# Substitutions in a minibinder against auxin-induced protein 15A-like

The starting design is an 88-residue minibinder with four helices, modelled against auxin-induced protein 15A-like from flowering plants (Mesangiospermae). All structures and binding changes here are computed predictions, not laboratory measurements.

Target, possibly one domain of the protein: MLYYDSVAEMPKNQSDEQRRTAPKGHFVVYVGSSRRRFVVPTSYLKNPNFQQLLEESAEEYGFNNPMGIVLPCDESTFERLTAFLDRCSS

Starting binder: NPKKKKYEKILIRNADNIIYIIAWLKRSSDPEEREVYKILKDMIGSIKDDEDLDEAIEKMVEKLPVEKLELIIKVLKEQREKYQKKKQ

The two are predicted to dock like this:
């Protein structure tokens, strides 16, 4: 059917290739004005603080960003969040 | 099911967009978007430690009927088209 086939032909975005370079169980995000690349555990997707960053990202950068997932916090703030999240998951 | 394998590949290819769509759909009142939001939120909540997003998507595809997979893909396409129109 035409409707389903058009969805199957959605073009690849650049984030697809960035995801392929991440270790298993991880995904890639870009942080801050410098767009510094971070590789983070997939379990972060369940954390409310990380979910809040994703909500802010969607509002600011929108859907289908060619860079992939861009987070609106600065690098030092993100590094503190990852340190906190890593302690909680252990 | 060959349709499930096709849809699985589409969903894995769009894994980053799936992460974003959950945030976009959180406040939606459209019934189809509400259903897709609940499905994707549940998939995210069931991710095991050290499981990648591709594996979580594979598990979701295995559990869901084809009609739900088609609904998810439909909503993904609609959100992508809506964003592209906004940029113009």

Helix 1 supplies much of the interface. Its I19 rests against the target's hydrophobic L45, L54 and I69, while its N17, Y20 and I21 gather around target F63. Salt bridges flank this center, joining binder D16 and D54 to target R19, and binder K26 and R27 to target E55.

Each mutant is compared with the parent, the best design so far. Its substitutions are carried forward only if it scores above that parent.

## Y to K at position 20, G to Y at position 45

Binder Y20 lies against target S57, A58, F63 and I69, with hydrogen bonds to S57 and the V70 backbone. Binder G45 only grazes target K46.

The pair is predicted to improve binding, and this mutant becomes the parent. K20 keeps contact with target F63 and hydrogen-bonds to the backbone of target G62 and G68, while Y45 bonds to target Q51 and the K46 backbone. A flexible lysine may fit these loops more easily than a bulky ring, though either substitution could be responsible.

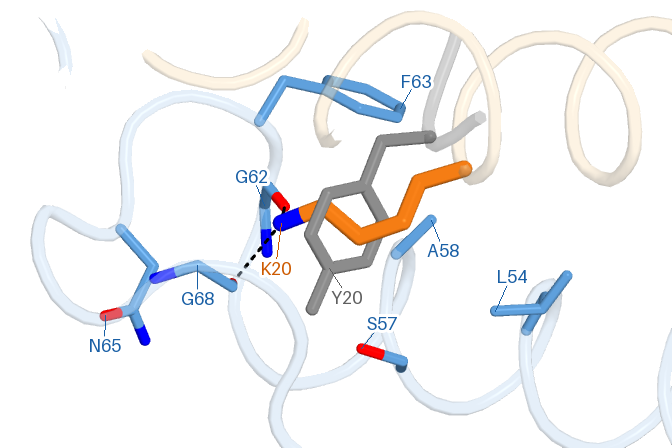
Y to K at position 20 near target G62, F63 and G68, with the old side chain gray, the new one orange and target residues blue. Here and below, any dashes link polar atoms that lie close in one sampled model; the text follows the consensus of the predictions, so the two can differ.

## D to H at position 49

Binder D49 sits in a loop, brushing target G25 and T42. Predicted binding is essentially unchanged, so the parent stays. H49 finds no lasting partner, suggesting that this position contributes little.

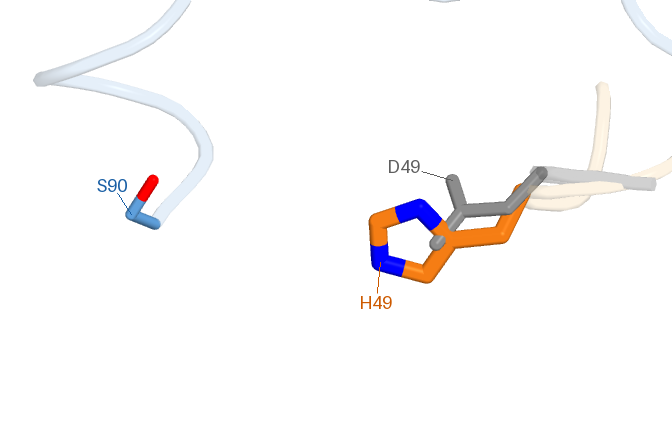
D to H at position 49, with target S90.

## K to T at position 20, R to Y at position 80

Binder K20 touches target G62, F63 and G68, and binder R80 leans on target M10. The mutant scores level with the parent. The binder shifts, placing T20 against target I69 and Y80 against target N64, and the new arrangement may offset the lost lysine bonds.

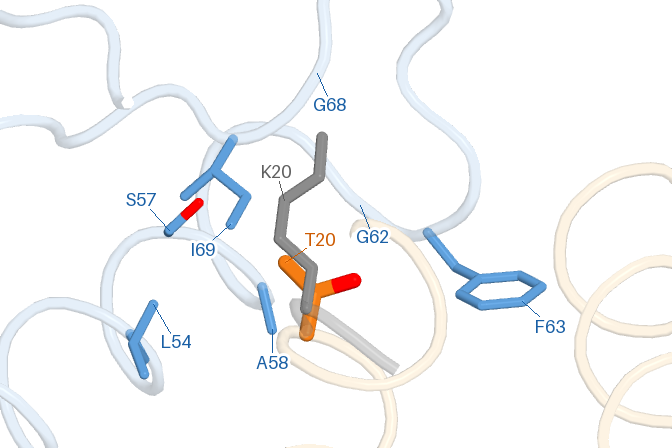
K to T at position 20, with target G62, F63, G68 and I69.

## K to E at position 38, K to A at position 77

Binder K38 has no stable target contact, whereas K77 hydrogen-bonds to target S6. The mutant ties with the parent. Neither new residue engages the target, so the bond to S6 appears dispensable.

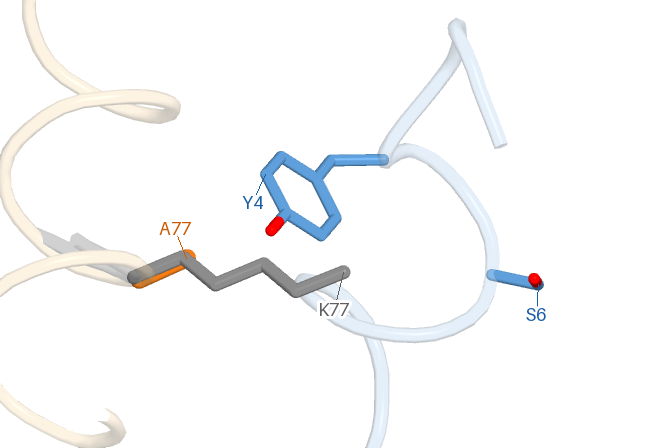
K to A at position 77, with target Y4 and S6.

## N to L at position 17, D to N at position 49

Binder N17 touches target F63 and bonds to its backbone, while D49 skims target G25 and T42. Predicted binding holds steady. N49 makes no regular contact, and L17 still lies against target F63, perhaps replacing the hydrogen bond with hydrophobic contact.

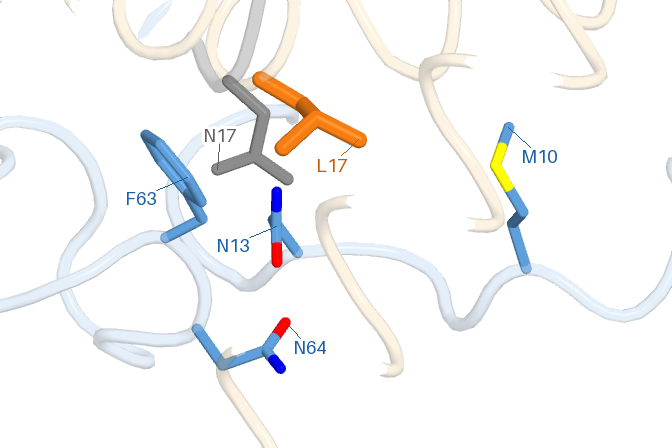
N to L at position 17, with target F63 and N64.

## D to N at position 16, I to L at position 47

Binder D16 bonds to target S15 and touches G68 and I69, while the backbone of binder I47 bonds to target K46. The mutant scores about the same as the parent. N16 retains contact with target I69, and L47 keeps the backbone bond, which should depend little on the side chain.

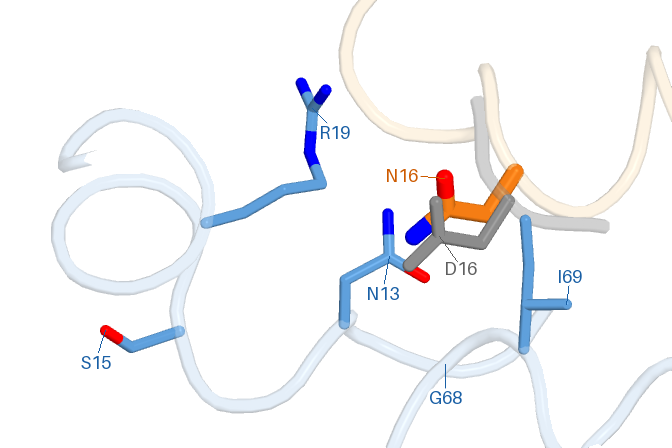
D to N at position 16, with target S15, G68 and I69.

## I to R at position 12, I to W at position 19

Binder I12 bonds through its backbone to target R19, and I19 nestles among target L45, L54 and I69.

The pair is predicted to impair binding and is dropped. R12 loses the backbone bond, and W19 keeps target L45 and I69 but loses L54. Tryptophan may be too large for the patch, or the new arginine may repel target R19.

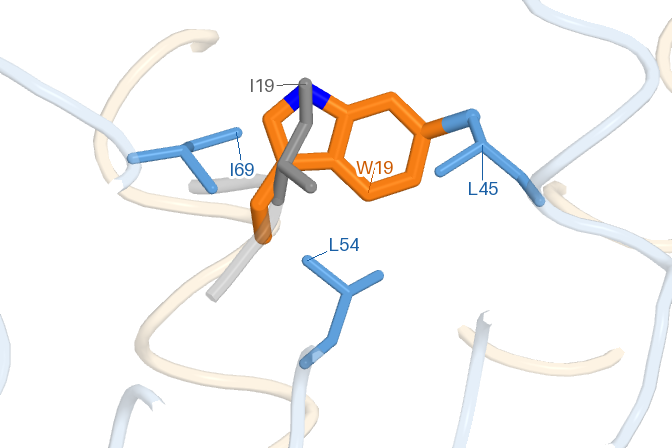
I to W at position 19, with target L45, L54 and I69.

## D to M at position 16, K to M at position 77

Binder D16 and K77 hydrogen-bond to target S15 and S6, respectively. Predicted binding is comparable to the parent's. M16 lies along target S15, R19 and I69, and M77 meets target V7, apparently an even exchange of polar bonds for packing.

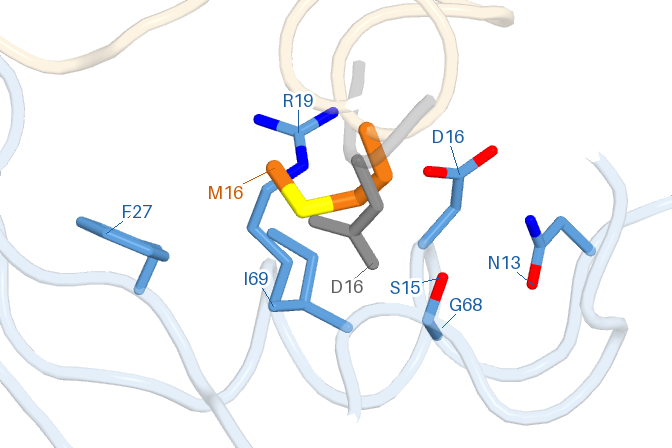
D to M at position 16, with target S15, R19 and I69.

## E to D at position 55, K to L at position 77

Binder E55 forms a salt bridge with target K24, and binder K77 bonds to target S6. The score does not separate mutant from parent. D55 preserves the charge and the bridge, while L77 touches target S6 and V7, which probably explains why little changes.

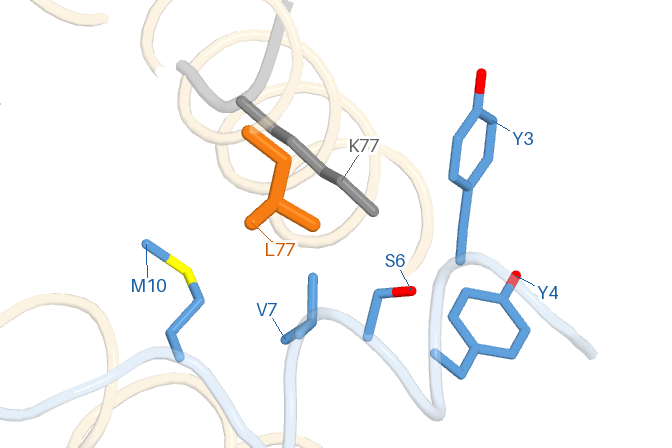
K to L at position 77, with target S6 and V7.

## Y to E at position 45, K to N at position 48

Binder Y45 bonds to target K46 and Q51, while K48 just reaches target T42. The mutant is on a par with the parent, which is retained. E45 and N48 make only glancing contacts. Since losing the tyrosine costs so little, the earlier gain may owe more to position 20.

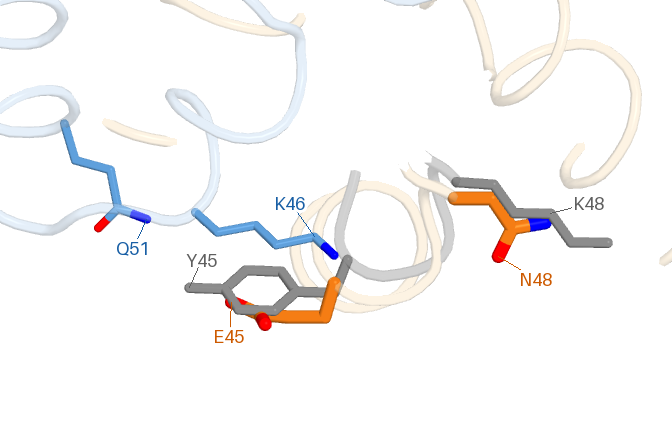
Y to E at position 45 and K to N at position 48, with target K46 and Q51.

## I to L at position 21

Binder I21 sits against the ring of target F63. The mutant is predicted to bind much more tightly and becomes the parent.

L21 touches the same ring, but its neighbors adjust: binder K20 gains contact with target S57 and A58, and binder W24 with target E55. Leucine branches farther from the backbone than isoleucine and generally suits helices better, which may let helix 1 seat more closely. Shape can matter even when size and polarity stay the same.

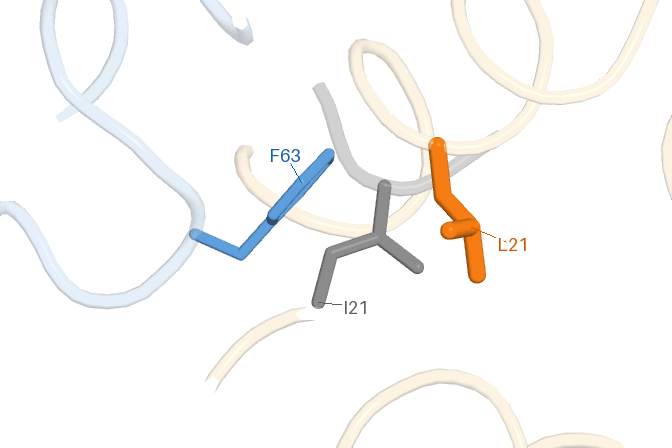
I to L at position 21, with target F63.

## K to G at position 20, E to W at position 51

Binder K20 now spans target S57, A58, G62 and F63, and binder E51 shares a backbone hydrogen bond with target G25.

The mutant scores below the parent and is set aside. G20 scarcely reaches target F63, and the W51 backbone bonds to target T42 instead. Glycine removes packing and tends to loosen helices, a plausible cause, although the tryptophan may contribute.

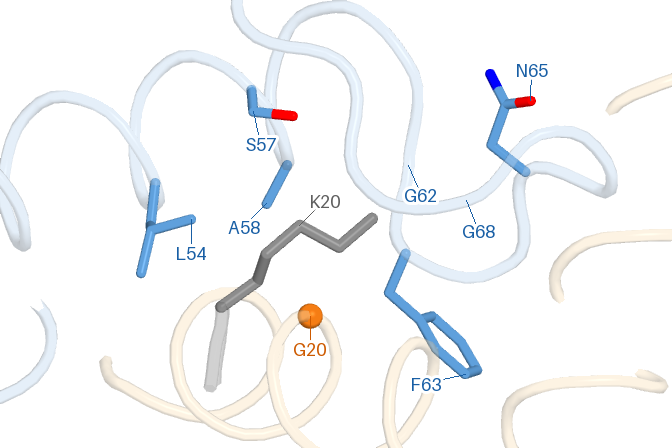
K to G at position 20, with target S57, A58, G62 and F63.

## I to Y at position 19, W to H at position 24

Binder I19 contacts target L45, L54 and I69, while W24 covers target E55, A58, E59 and F63.

Predicted binding is far weaker, and the parent stands. Y19 exchanges target L54 for F27, and H24 keeps only target A58 and F63. The loss could reflect a hydroxyl in a hydrophobic patch, the smaller ring at position 24, or both.

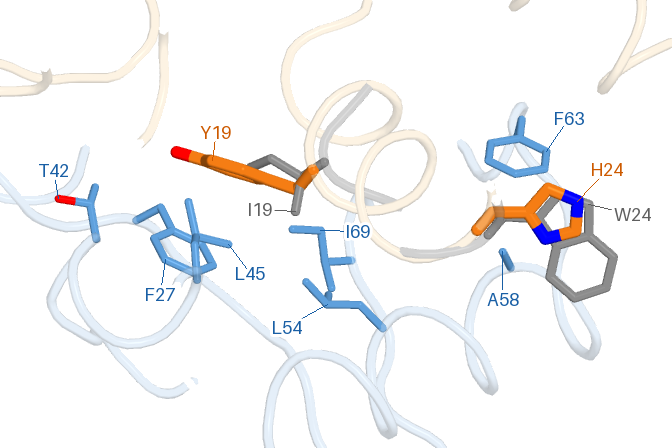
I to Y at position 19 and W to H at position 24, with target F27, L45, A58, F63 and I69.

## D to I at position 50, E to K at position 55

Binder D50 lightly touches target K24 and G25, and binder E55 pairs with that same lysine. Predicted binding hardly moves. I50 remains peripheral and K55 loses the salt bridge, suggesting that this charge pair carries little weight.

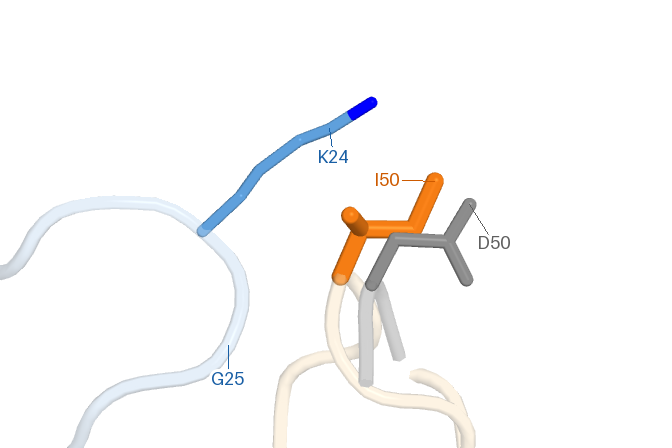
D to I at position 50, with target K24 and G25.

## D to S at position 52, K to H at position 87

Binder D52 brushes target G25 and H26, and binder K87 brushes target E60. The mutant is superior by the score and becomes the parent. S52 makes only faint contact with target K24 and G25, as does H87 with target E59. These contacts do not explain the gain.

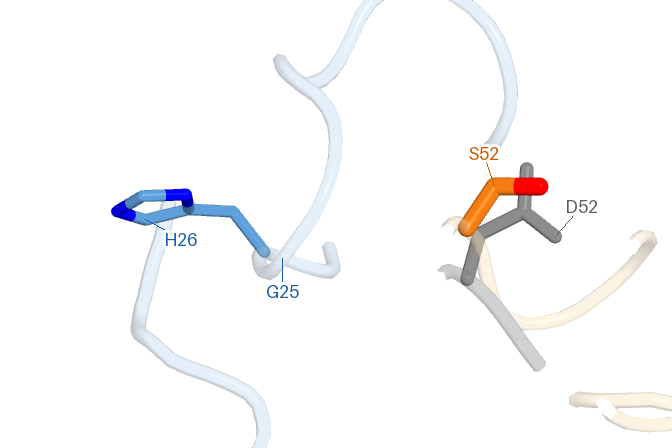
D to S at position 52, with target G25 and H26.

## R to L at position 13, R to V at position 80

Binder R13 grazes target D16, while R80 now rests on target F63 and bonds to its backbone.

The mutant scores far below the parent and is discarded. L13 has no stable partner, and V80 touches target F63 without the hydrogen bond. That bond may matter in this pose, although an earlier parent tolerated tyrosine at position 80. Removing two positive charges could also play a part.

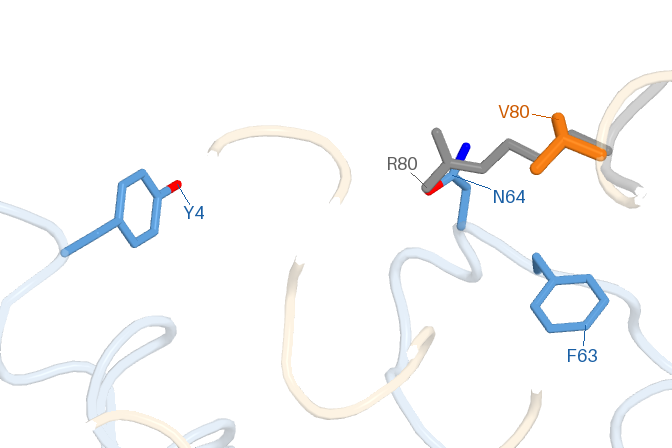
R to V at position 80, with target Y4, F63 and N64.

## N to Y at position 17, I to L at position 19

Binder N17 bonds to the backbone of target F63, and I19 occupies the patch of target L45, L54 and I69.

The mutant is predicted to bind much more weakly and is not kept. Y17 touches target M10 and F63 without the bond, and L19 trades target L54 for F27. Since leucine was tolerated at position 17, crowding by tyrosine seems likelier than the lost bond alone, but this pair cannot exclude an effect of L19.

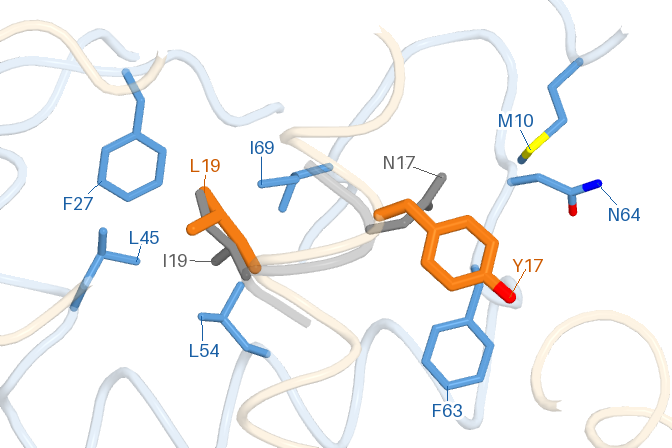
N to Y at position 17 and I to L at position 19, with target M10, F27, L45, F63 and I69.

## I to L at position 19, I to F at position 22

Binder I19 touches target L45, L54 and I69, whereas I22 has no consistent target contact.

Predicted binding is stronger, and the mutant becomes the parent. L19 meets target F27, L45 and I69, and F22 reaches target Q51, possibly extending the packed surface. Neither earns sole credit, but the presence of L19 here points to Y17 as the previous mutant's likely problem.

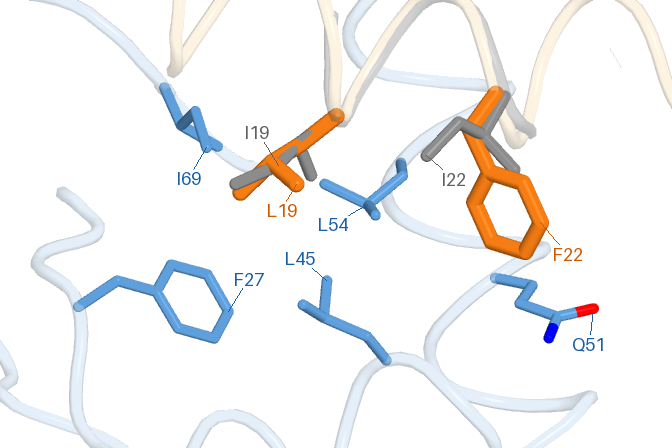
I to L at position 19 and I to F at position 22, with target F27, L45, Q51 and I69.

## D to V at position 54

Binder D54 forms salt bridges with target R19 and R20. The mutant is far inferior by the score, so the parent remains. Its position on the target is too uncertain for new contacts to be read. Valine cannot balance the arginines' charge, which suggests that the aspartate acts as an anchor.

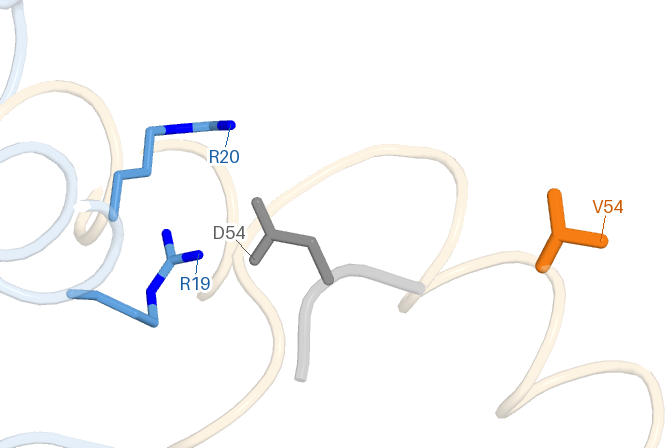
D to V at position 54, laid onto the parent's pose, with target R19 and R20.

## The final design and what the target favors

The best design is the mutant with I to L at position 19 and I to F at position 22, which also inherits K20, L21, Y45, S52 and H87. It scores far above the start, and its interface is predicted with confidence.

Final binder: NPKKKKYEKILIRNADNILKLFAWLKRSSDPEEREVYKILKDMIYSIKDDESLDEAIEKMVEKLPVEKLELIIKVLKEQREKYQKKHQ

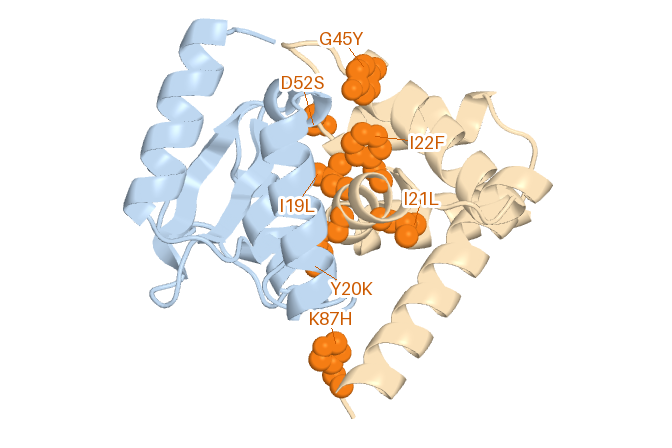
The final complex, with the target pale blue, the binder pale orange and side chains that differ from the start as orange spheres.

The predictions favor a closely fitted helix 1. Binder L21 against target F63 has the clearest support, because it was tested alone. Position 19 suits an aliphatic side chain facing target L45 and I69, with leucine favored in combination with F22. Binder W24 supplies broad aromatic cover, while N17, K20 and R80 donate hydrogen bonds to the target backbone around F63. Beside this center, the predictions favor an acidic residue at binder position 54, facing target R19 and R20.

Binder positions 16, 45, 49, 50, 55 and 77 appear tolerant, and S52 with H87 is favored for no evident structural reason. The clearest thing to avoid is replacing the charge at position 54 with a hydrophobic side chain. On the less direct evidence of paired substitutions, the predictions also disfavor aromatic rings at binder positions 17 and 19, glycine at 20, histidine at 24, and the loss of both R13 and R80.